The target was a phosphoribosyltransferase family protein from Puniceicoccales, with the sequence: MANQEYLTWEEFGSMLDTLTEGAREIHASHTIDRVVGISRGGLPIGVVLSHRLGVPFTPVEVKSYGEDRKQGDIQCDTPEEVLTRCKGHVLLVDDLADSGKTSDYLMSRLKALTQPEVTIATLYYKPTSIVRPQLYVKETSSWIIFPWEG

The starting design was a 92-residue minibinder: MKKRIRNVGKVLFRVGREGKAGQITAEQYNIRSMALYGYMENMFKNPEDSDEIKESMQKVLDAMLDYIKKPDEESGKELQKAIDELVELLSQ

Predicted complex (target, then binder):
């Protein structure tokens, strides 16, 4: 089903408040040492969660190459020095768990470097994703148009 | 791992008490309790665990859902029992 769903800034804020509630309980159970946001959609979410939890924030760029170069290839352009900061209990944040490939790739990279405990949080989760976030606000099968994309 | 399992339980019991006391909304209760469930579920994803440990882990997850659905004394005791049994197995 190829439905589209538009998310307003107000709805985004409400979903972020909800996500924060869950993230705080995980934090209370095992202190989150760092929020890692997956560029680009994870950056606005991650910055806010980092402030609300009072923990450091690391933006990470992970790209998926299209059909013109290598279909489905994933590369991380983030310098290894930055990735080595992602240790301890990491809250890995993205806007949507769609295929799950970017978070899966990043988890593999981090496992080889710092072996963090990774908790994944997203606003949306598609059940077709190879990675199920531990925390998400809403399950969807729709194409989500986020407010910064408009 | 054993300390984290016990901590999740303690935090979930607090969330349950707050929900029962009307101190948080139903939406807050749902996202907070399910975040703890999801965190615990992820902690249990180790393919090298024995079948006995995996079964005990599943009992904890099931008891968590029962408690989240109806946070009362009976379900709380069953969850604590499941947690204690798992922690004992992990200590061997």
């Amino acid at each position: 089903m190829a439905n589209q769903e538009y998310l307003t800034w107000e709805e985004f804020g409400s979903m972020l408040d909800t996500l924060t509630e869950g993230a705080r309980e995980i934090h209370a159970s095992h202190t989150i040492d760092r929020v890692v946001g997956i560029s680009r959609g994870g950056l606005p979410i991650g910055v806010v969660l980092s402030h609300r939890l009072g923990v450091p924030f690391t933006p990470v760029e992970v790209k998926s190459y299209g059909e013109d170069r290598k279909q489905g290839d994933i590369q991380c352009d983030t310098p290894e020095e930055v990735l080595t900061r992602c240790k301890g209990h990491v809250l890995l944040v993205d806007d949507l768990a769609d295929s799950g490939k970017t978070s899966d790739y990043l988890m593999s990279r981090l496992k080889a470097l710092t072996q963090p405990e990774v908790t994944i949080a997203t606003l949306y989760y598609k059940p077709t994703s190879i990675v199920r976030p531990q925390l998400y606000v809403k399950e969807t099968s729709s194409w989500i148009i986020f407010p910064w994309e408009g | 791992m054993k300390k984290r399992i016990r901590n999740v339980g303690k935090v979930l019991f607090r969330v349950g008490r707050e929900g029962k006391a009307g101190q948080i909304t139903a939406e807050q209760y749902n996202i907070r309790s399910m975040a703890l469930y999801g965190y615990m579920e992820n902690m249990f994803k180790n393919p090298e665990d024995s079948d006995e440990i995996k079964e005990s882990m599943q009992k904890v997850l099931d008891a968590m859902l029962d408690y989240i659905k109806k946070p009362d004394e009976e379900s709380g005791k069953e969850l604590q029992k499941a947690i204690d049994e798992l922690v004992e197995l992990l200590s061997q």

The site comprised a target helix bearing T18, E21, G22, E25, I26, A28 and S29, together with nearby strand and loop residues, including H30, E117, Q134 and L135. The binder faced it with helices 1 and 2. All structures and binding outcomes were computed, and none was measured. Each design was made by mutating the current lead, initially the starting binder, and was compared with it.

The first design, V11T+Q28F+A35L, replaced a valine resting on target A28 and S29, a glutamine grazing E21, and an alanine lying against G22 and I26. For this combination, predicted binding was far lower, and the starting design was retained. The variant could not be placed reliably on the target. Leucine may have crowded the target helix, although the three effects were not separable.

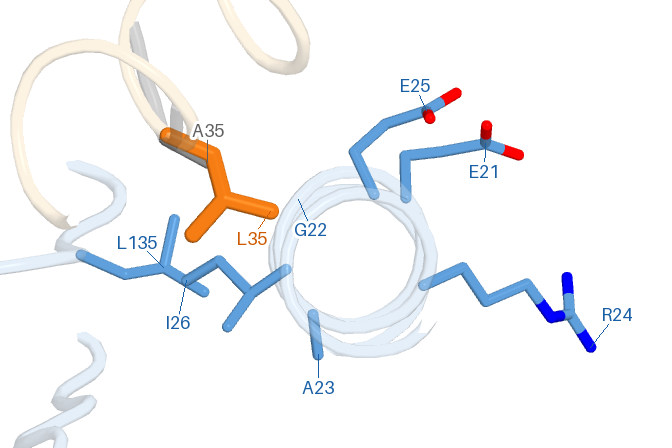
A35L overlaid on the earlier pose near target G22, E25 and I26, with the old side chain in gray, the new in orange and target residues in blue. Throughout, dashed lines are the polar contacts of just the one model drawn; the description keeps to bonds found in a majority of the models.

K2I+I31F altered a helix 1 lysine with no persistent target contact and a helix 2 isoleucine touching target T18 and L135. With both in place, the binder was predicted to outperform the current lead by a wide margin, and replaced it. F31 kept both contacts and added target L19, G22, Y136 and V137, although binder A35 lost touch with target I26. Since I2 remained off the interface, the likelier cause was the aromatic ring filling a largely hydrophobic patch.

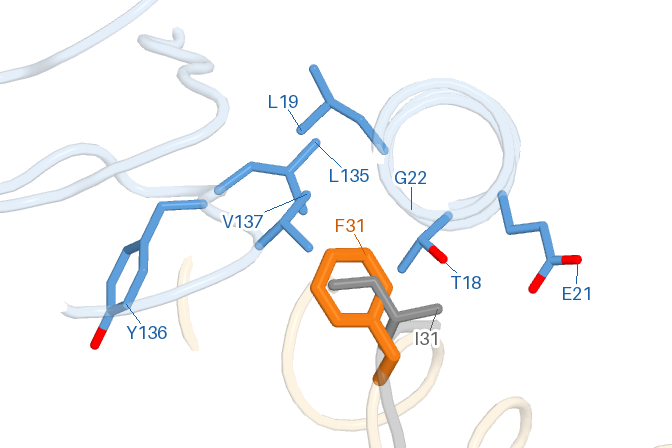
I31F among target T18, L19, G22, L135, Y136 and V137.

F31I+Y39W removed that ring and replaced a helix 2 tyrosine that touched target I26 and H89 and hydrogen-bonded to H30 and E117. Scoring the pair suggested much poorer binding, and it was discarded. No dependable arrangement emerged, perhaps because packing was lost at position 31, tryptophan was too bulky at 39, or both.

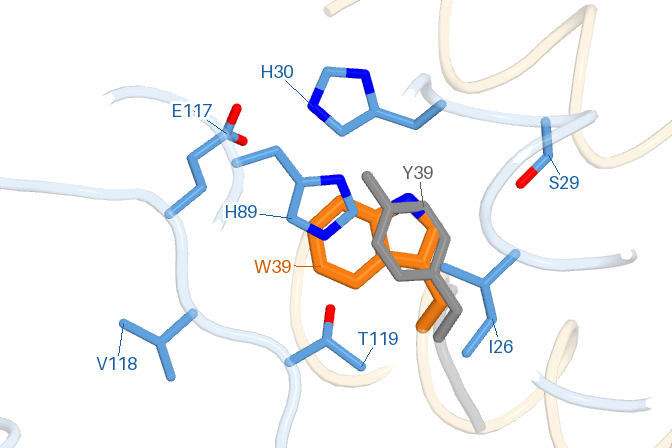
Y39W beside target I26, H30, H89 and E117.

R32E reversed the charge of a helix 2 arginine that lay against target E21 and formed a salt bridge with E25. For R32E, computed binding was far lower. The model no longer settled on a complex, plausibly because a carboxylate facing two target glutamates turned attraction into repulsion.

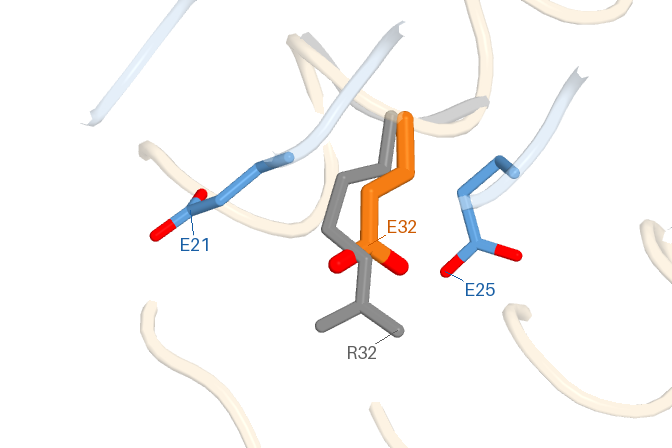
R32E overlaid on the earlier pose, with target E21 and E25.

V11L+L36M changed the valine contacting target E25, A28 and S29 and a helix 2 leucine that also leaned on E25. With these in place, the binder was predicted to fall far short of the current lead. Its position became uncertain. Both replacements were hydrophobic, which pointed to a mismatch of shape at one or both sites.

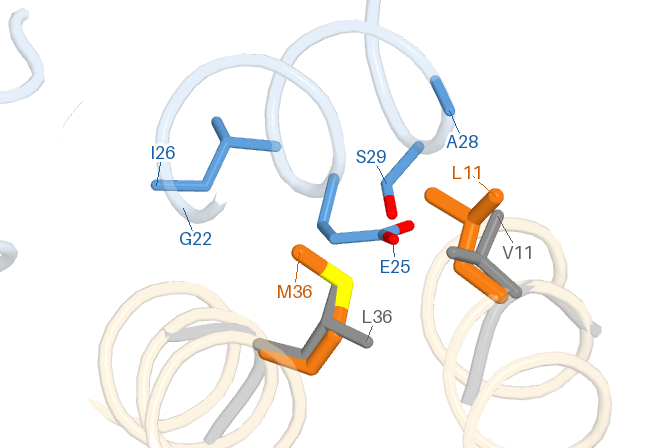
V11L+L36M overlaid on the earlier pose, near target E25, A28 and S29.

R32K+A35N+G38T affected three helix 2 residues: the arginine paired with target E25, the alanine over G22, and a glycine just reaching Q134. Evaluation suggested much poorer binding, and the current lead stood. No reliable interface was obtained. Lysine preserved the charge, so its shorter reach or the added bulk at 35 and 38 may have been responsible.

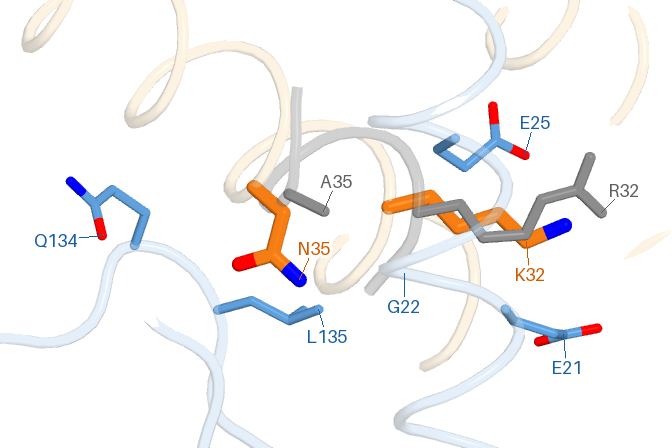
R32K+A35N near target E21, G22, E25 and Q134.

R14T+A35G removed the helix 1 salt bridge to target E25 and the methyl group resting on G22. For this pair, predicted binding was far lower. The binder had no well-defined placement. The missing charge could have mattered, as could glycine, which offers less packing surface and tends to destabilize helices.

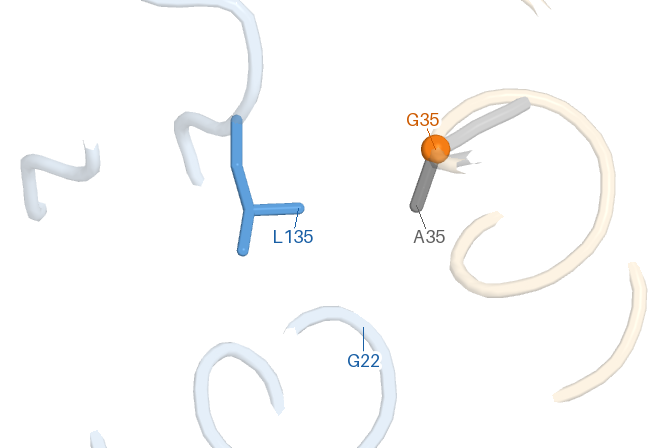
A35G overlaid on the earlier pose, with target G22 and L135.

V11A+L36A+Y39R shortened two side chains that touched target E25 and replaced the tyrosine bonded to H30 and E117. With all three in place, the binder was expected to underperform the current lead severely. No convincing complex formed in the model, possibly because too much nonpolar packing was removed at once.

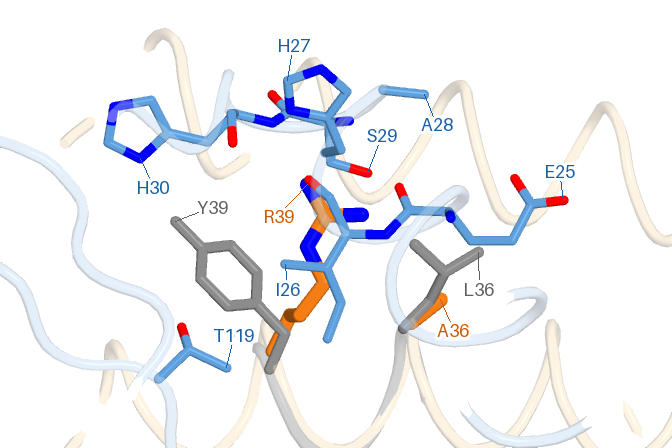
L36A+Y39R overlaid on the earlier pose, near target E25, I26 and H30.

R4A+V8P+F31I replaced an arginine that touched target H30 and paired with E117, a valine brushing S29, and the phenylalanine between T18 and L135. Scoring this set suggested much poorer binding. The binding geometry was unresolved, and each mutation offered a possible cause: a lost salt bridge, a proline within helix 1, or reduced hydrophobic contact.

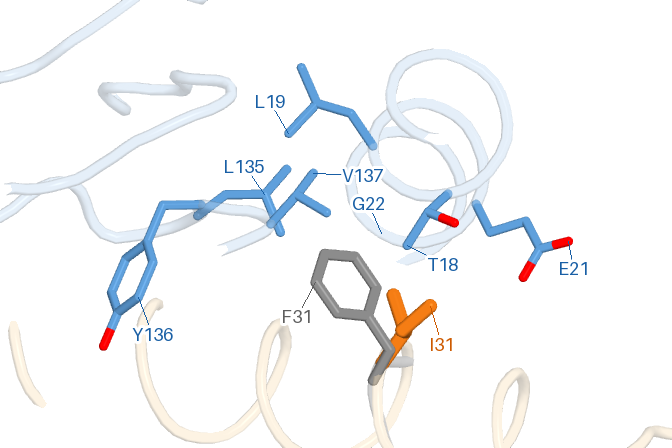
F31I overlaid on the earlier pose, among target T18, L19, L135 and Y136.

D66E lengthened an acidic helix 3 residue that had no lasting contact with the target. For D66E, predicted binding was about steady, and the mutation was not kept. E66 likewise made no regular contact, consistent with a conservative change outside the interface.

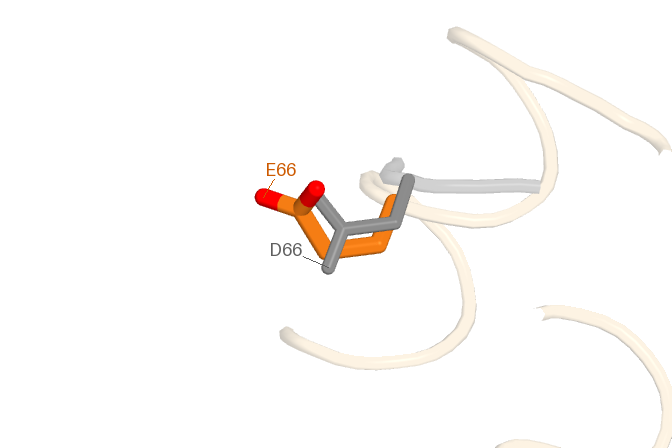
D66E, with no target residue near enough to be drawn.

V11Y put an aromatic ring in place of the valine against target E25, A28 and S29. With V11Y in place, the binder was predicted to trail the current lead by a large margin. It could not be positioned with confidence, suggesting that this close approach between helices left too little room for tyrosine.

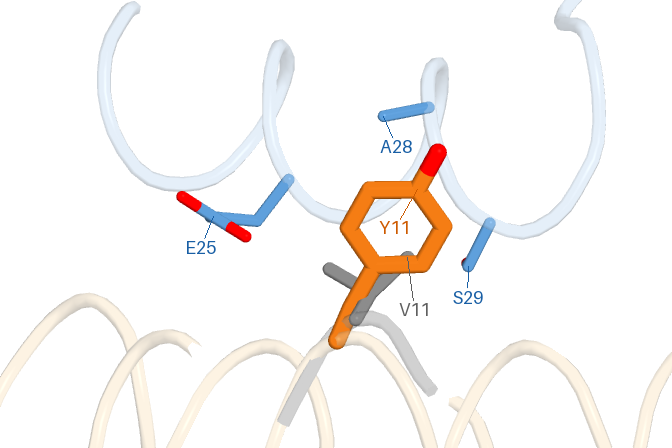
V11Y beside target E25, A28 and S29.

A35L, this time alone, enlarged the alanine facing target G22. The calculation suggested much poorer binding. No trustworthy pose was found. Because target G22 has no side chain, the helices could sit close together, and leucine probably forced them apart.

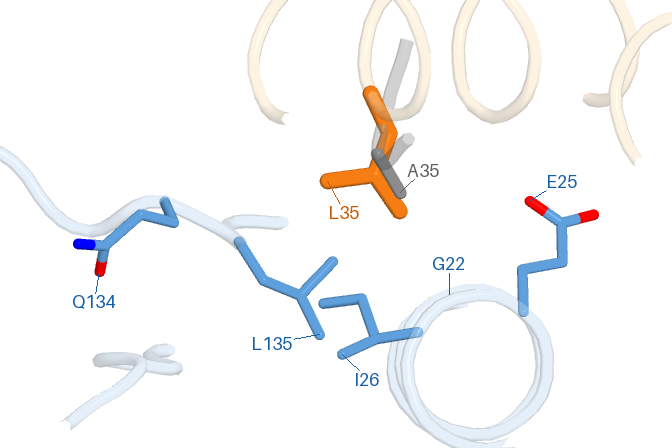
A35L near target G22, E25, I26 and L135.

I2E+R4K+Y39H changed a residue off the interface, the arginine paired with target E117, and the tyrosine contacting I26, H30, H89 and E117. For this combination, predicted binding was higher, and it became the current lead. Binder E2 made no steady contact, K4 preserved the arginine's interactions, and H39 kept target I26 and the hydrogen bond to H30 while giving up H89 and E117. Binder A35 regained target I26 and binder N42 bonded to the backbone of target V118, whereas binder N7 lost its bond to the S29 backbone. The smaller ring may have let helix 2 seat better, but no mutation was tested alone.

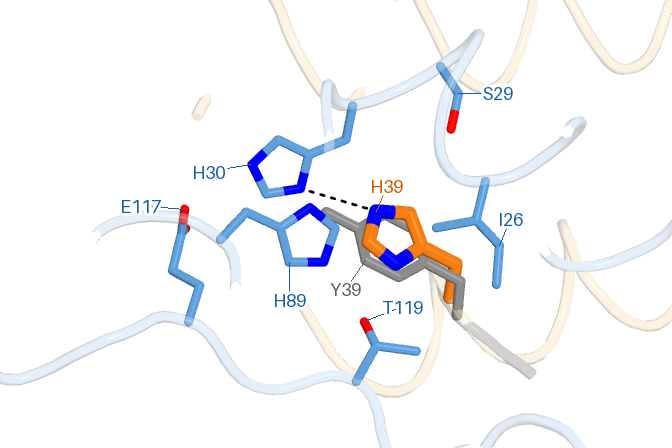
Y39H beside target I26, H30, H89 and E117.

G38N added a side chain where the helix 2 glycine had only skimmed target Q134. With G38N in place, the binder was predicted to outperform the current lead, and the mutation was carried forward. N38 lay against Q134 and hydrogen-bonded to its backbone. This fit of a short amide to the target loop apparently outweighed two losses, the bond from binder N42 to Q134 and the contact of binder F31 with target V137.

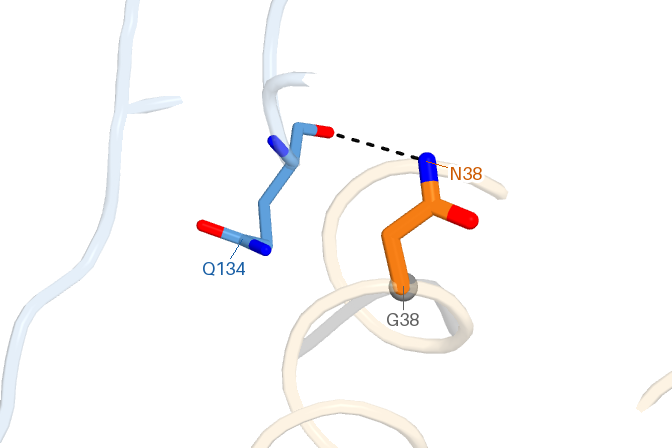
G38N beside target Q134.

R14K+N38E replaced the helix 1 arginine paired with target E25 and the asparagine bonded to Q134. Scoring the pair suggested poorer binding, and neither was adopted. E38 still touched Q134 and gained a salt bridge to target R132, but lost the backbone bond, while K14 made no steady contact. The new ion pair seemingly did not repay those losses.

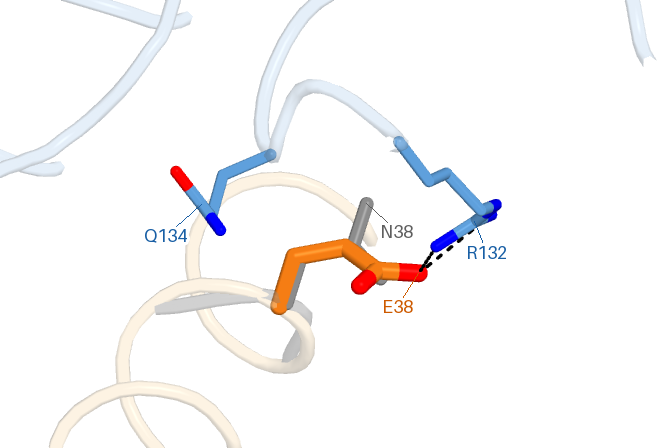
N38E with target R132 and Q134.

V11A trimmed the valine resting on target A28 and S29. For V11A, modelled binding was lower, and valine was retained. A11 only grazed target E25 and S29, and binder V15 and A35 lost their respective contacts with target E25 and I26. Binder K4 gained a hydrogen bond to target H30, and binder E18 no longer sat near the like-charged E25, but looser packing appeared to dominate.

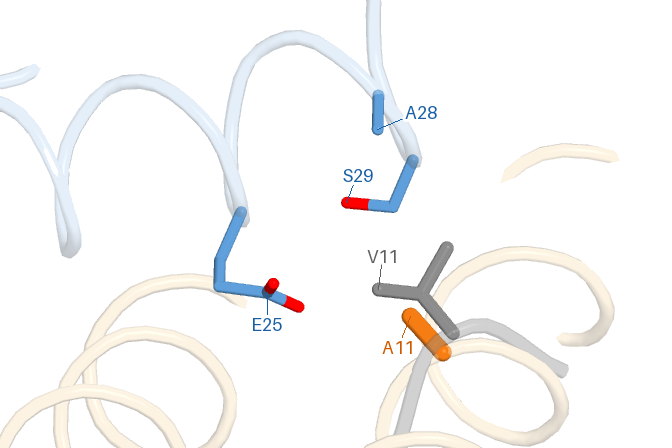
V11A beside target E25, A28 and S29.

The best design overall carried K2E+R4K+I31F+G38N+Y39H relative to the start and was predicted to bind far better, with a confidently modelled interface. Its sequence was: MEKKIRNVGKVLFRVGREGKAGQITAEQYNFRSMALYNHMENMFKNPEDSDEIKESMQKVLDAMLDYIKKPDEESGKELQKAIDELVELLSQ

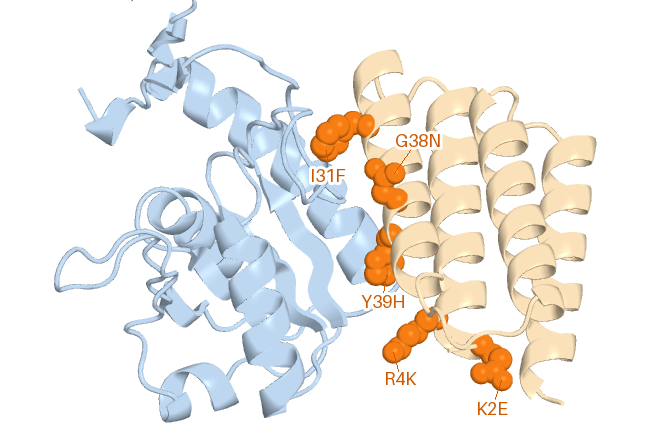
The final complex, with the target in pale blue, the binder in pale orange and side chains differing from the start as orange spheres.

Taken together, the predictions favored an interface carried largely by binder helix 2. They preferred phenylalanine at 31 against target T18, L19, L135 and Y136, arginine at 32 beside E21 and E25, alanine at 35 over G22, and asparagine at 38 for the Q134 backbone. Histidine at 39 suited target I26 and H30, though it was tested only in combination, and binder L36 and N42 supplied further contacts. On helix 1, the favored design had a compact valine at 11, arginine at 14 reaching target E25, and a positive residue at 4 for target E117. The predictions argued most directly against an acid at 32, added bulk at 35, and either a large ring or alanine at 11. Combined mutations also counselled caution over proline or glycine introduced into the contacting helices, and over tryptophan or arginine at 39.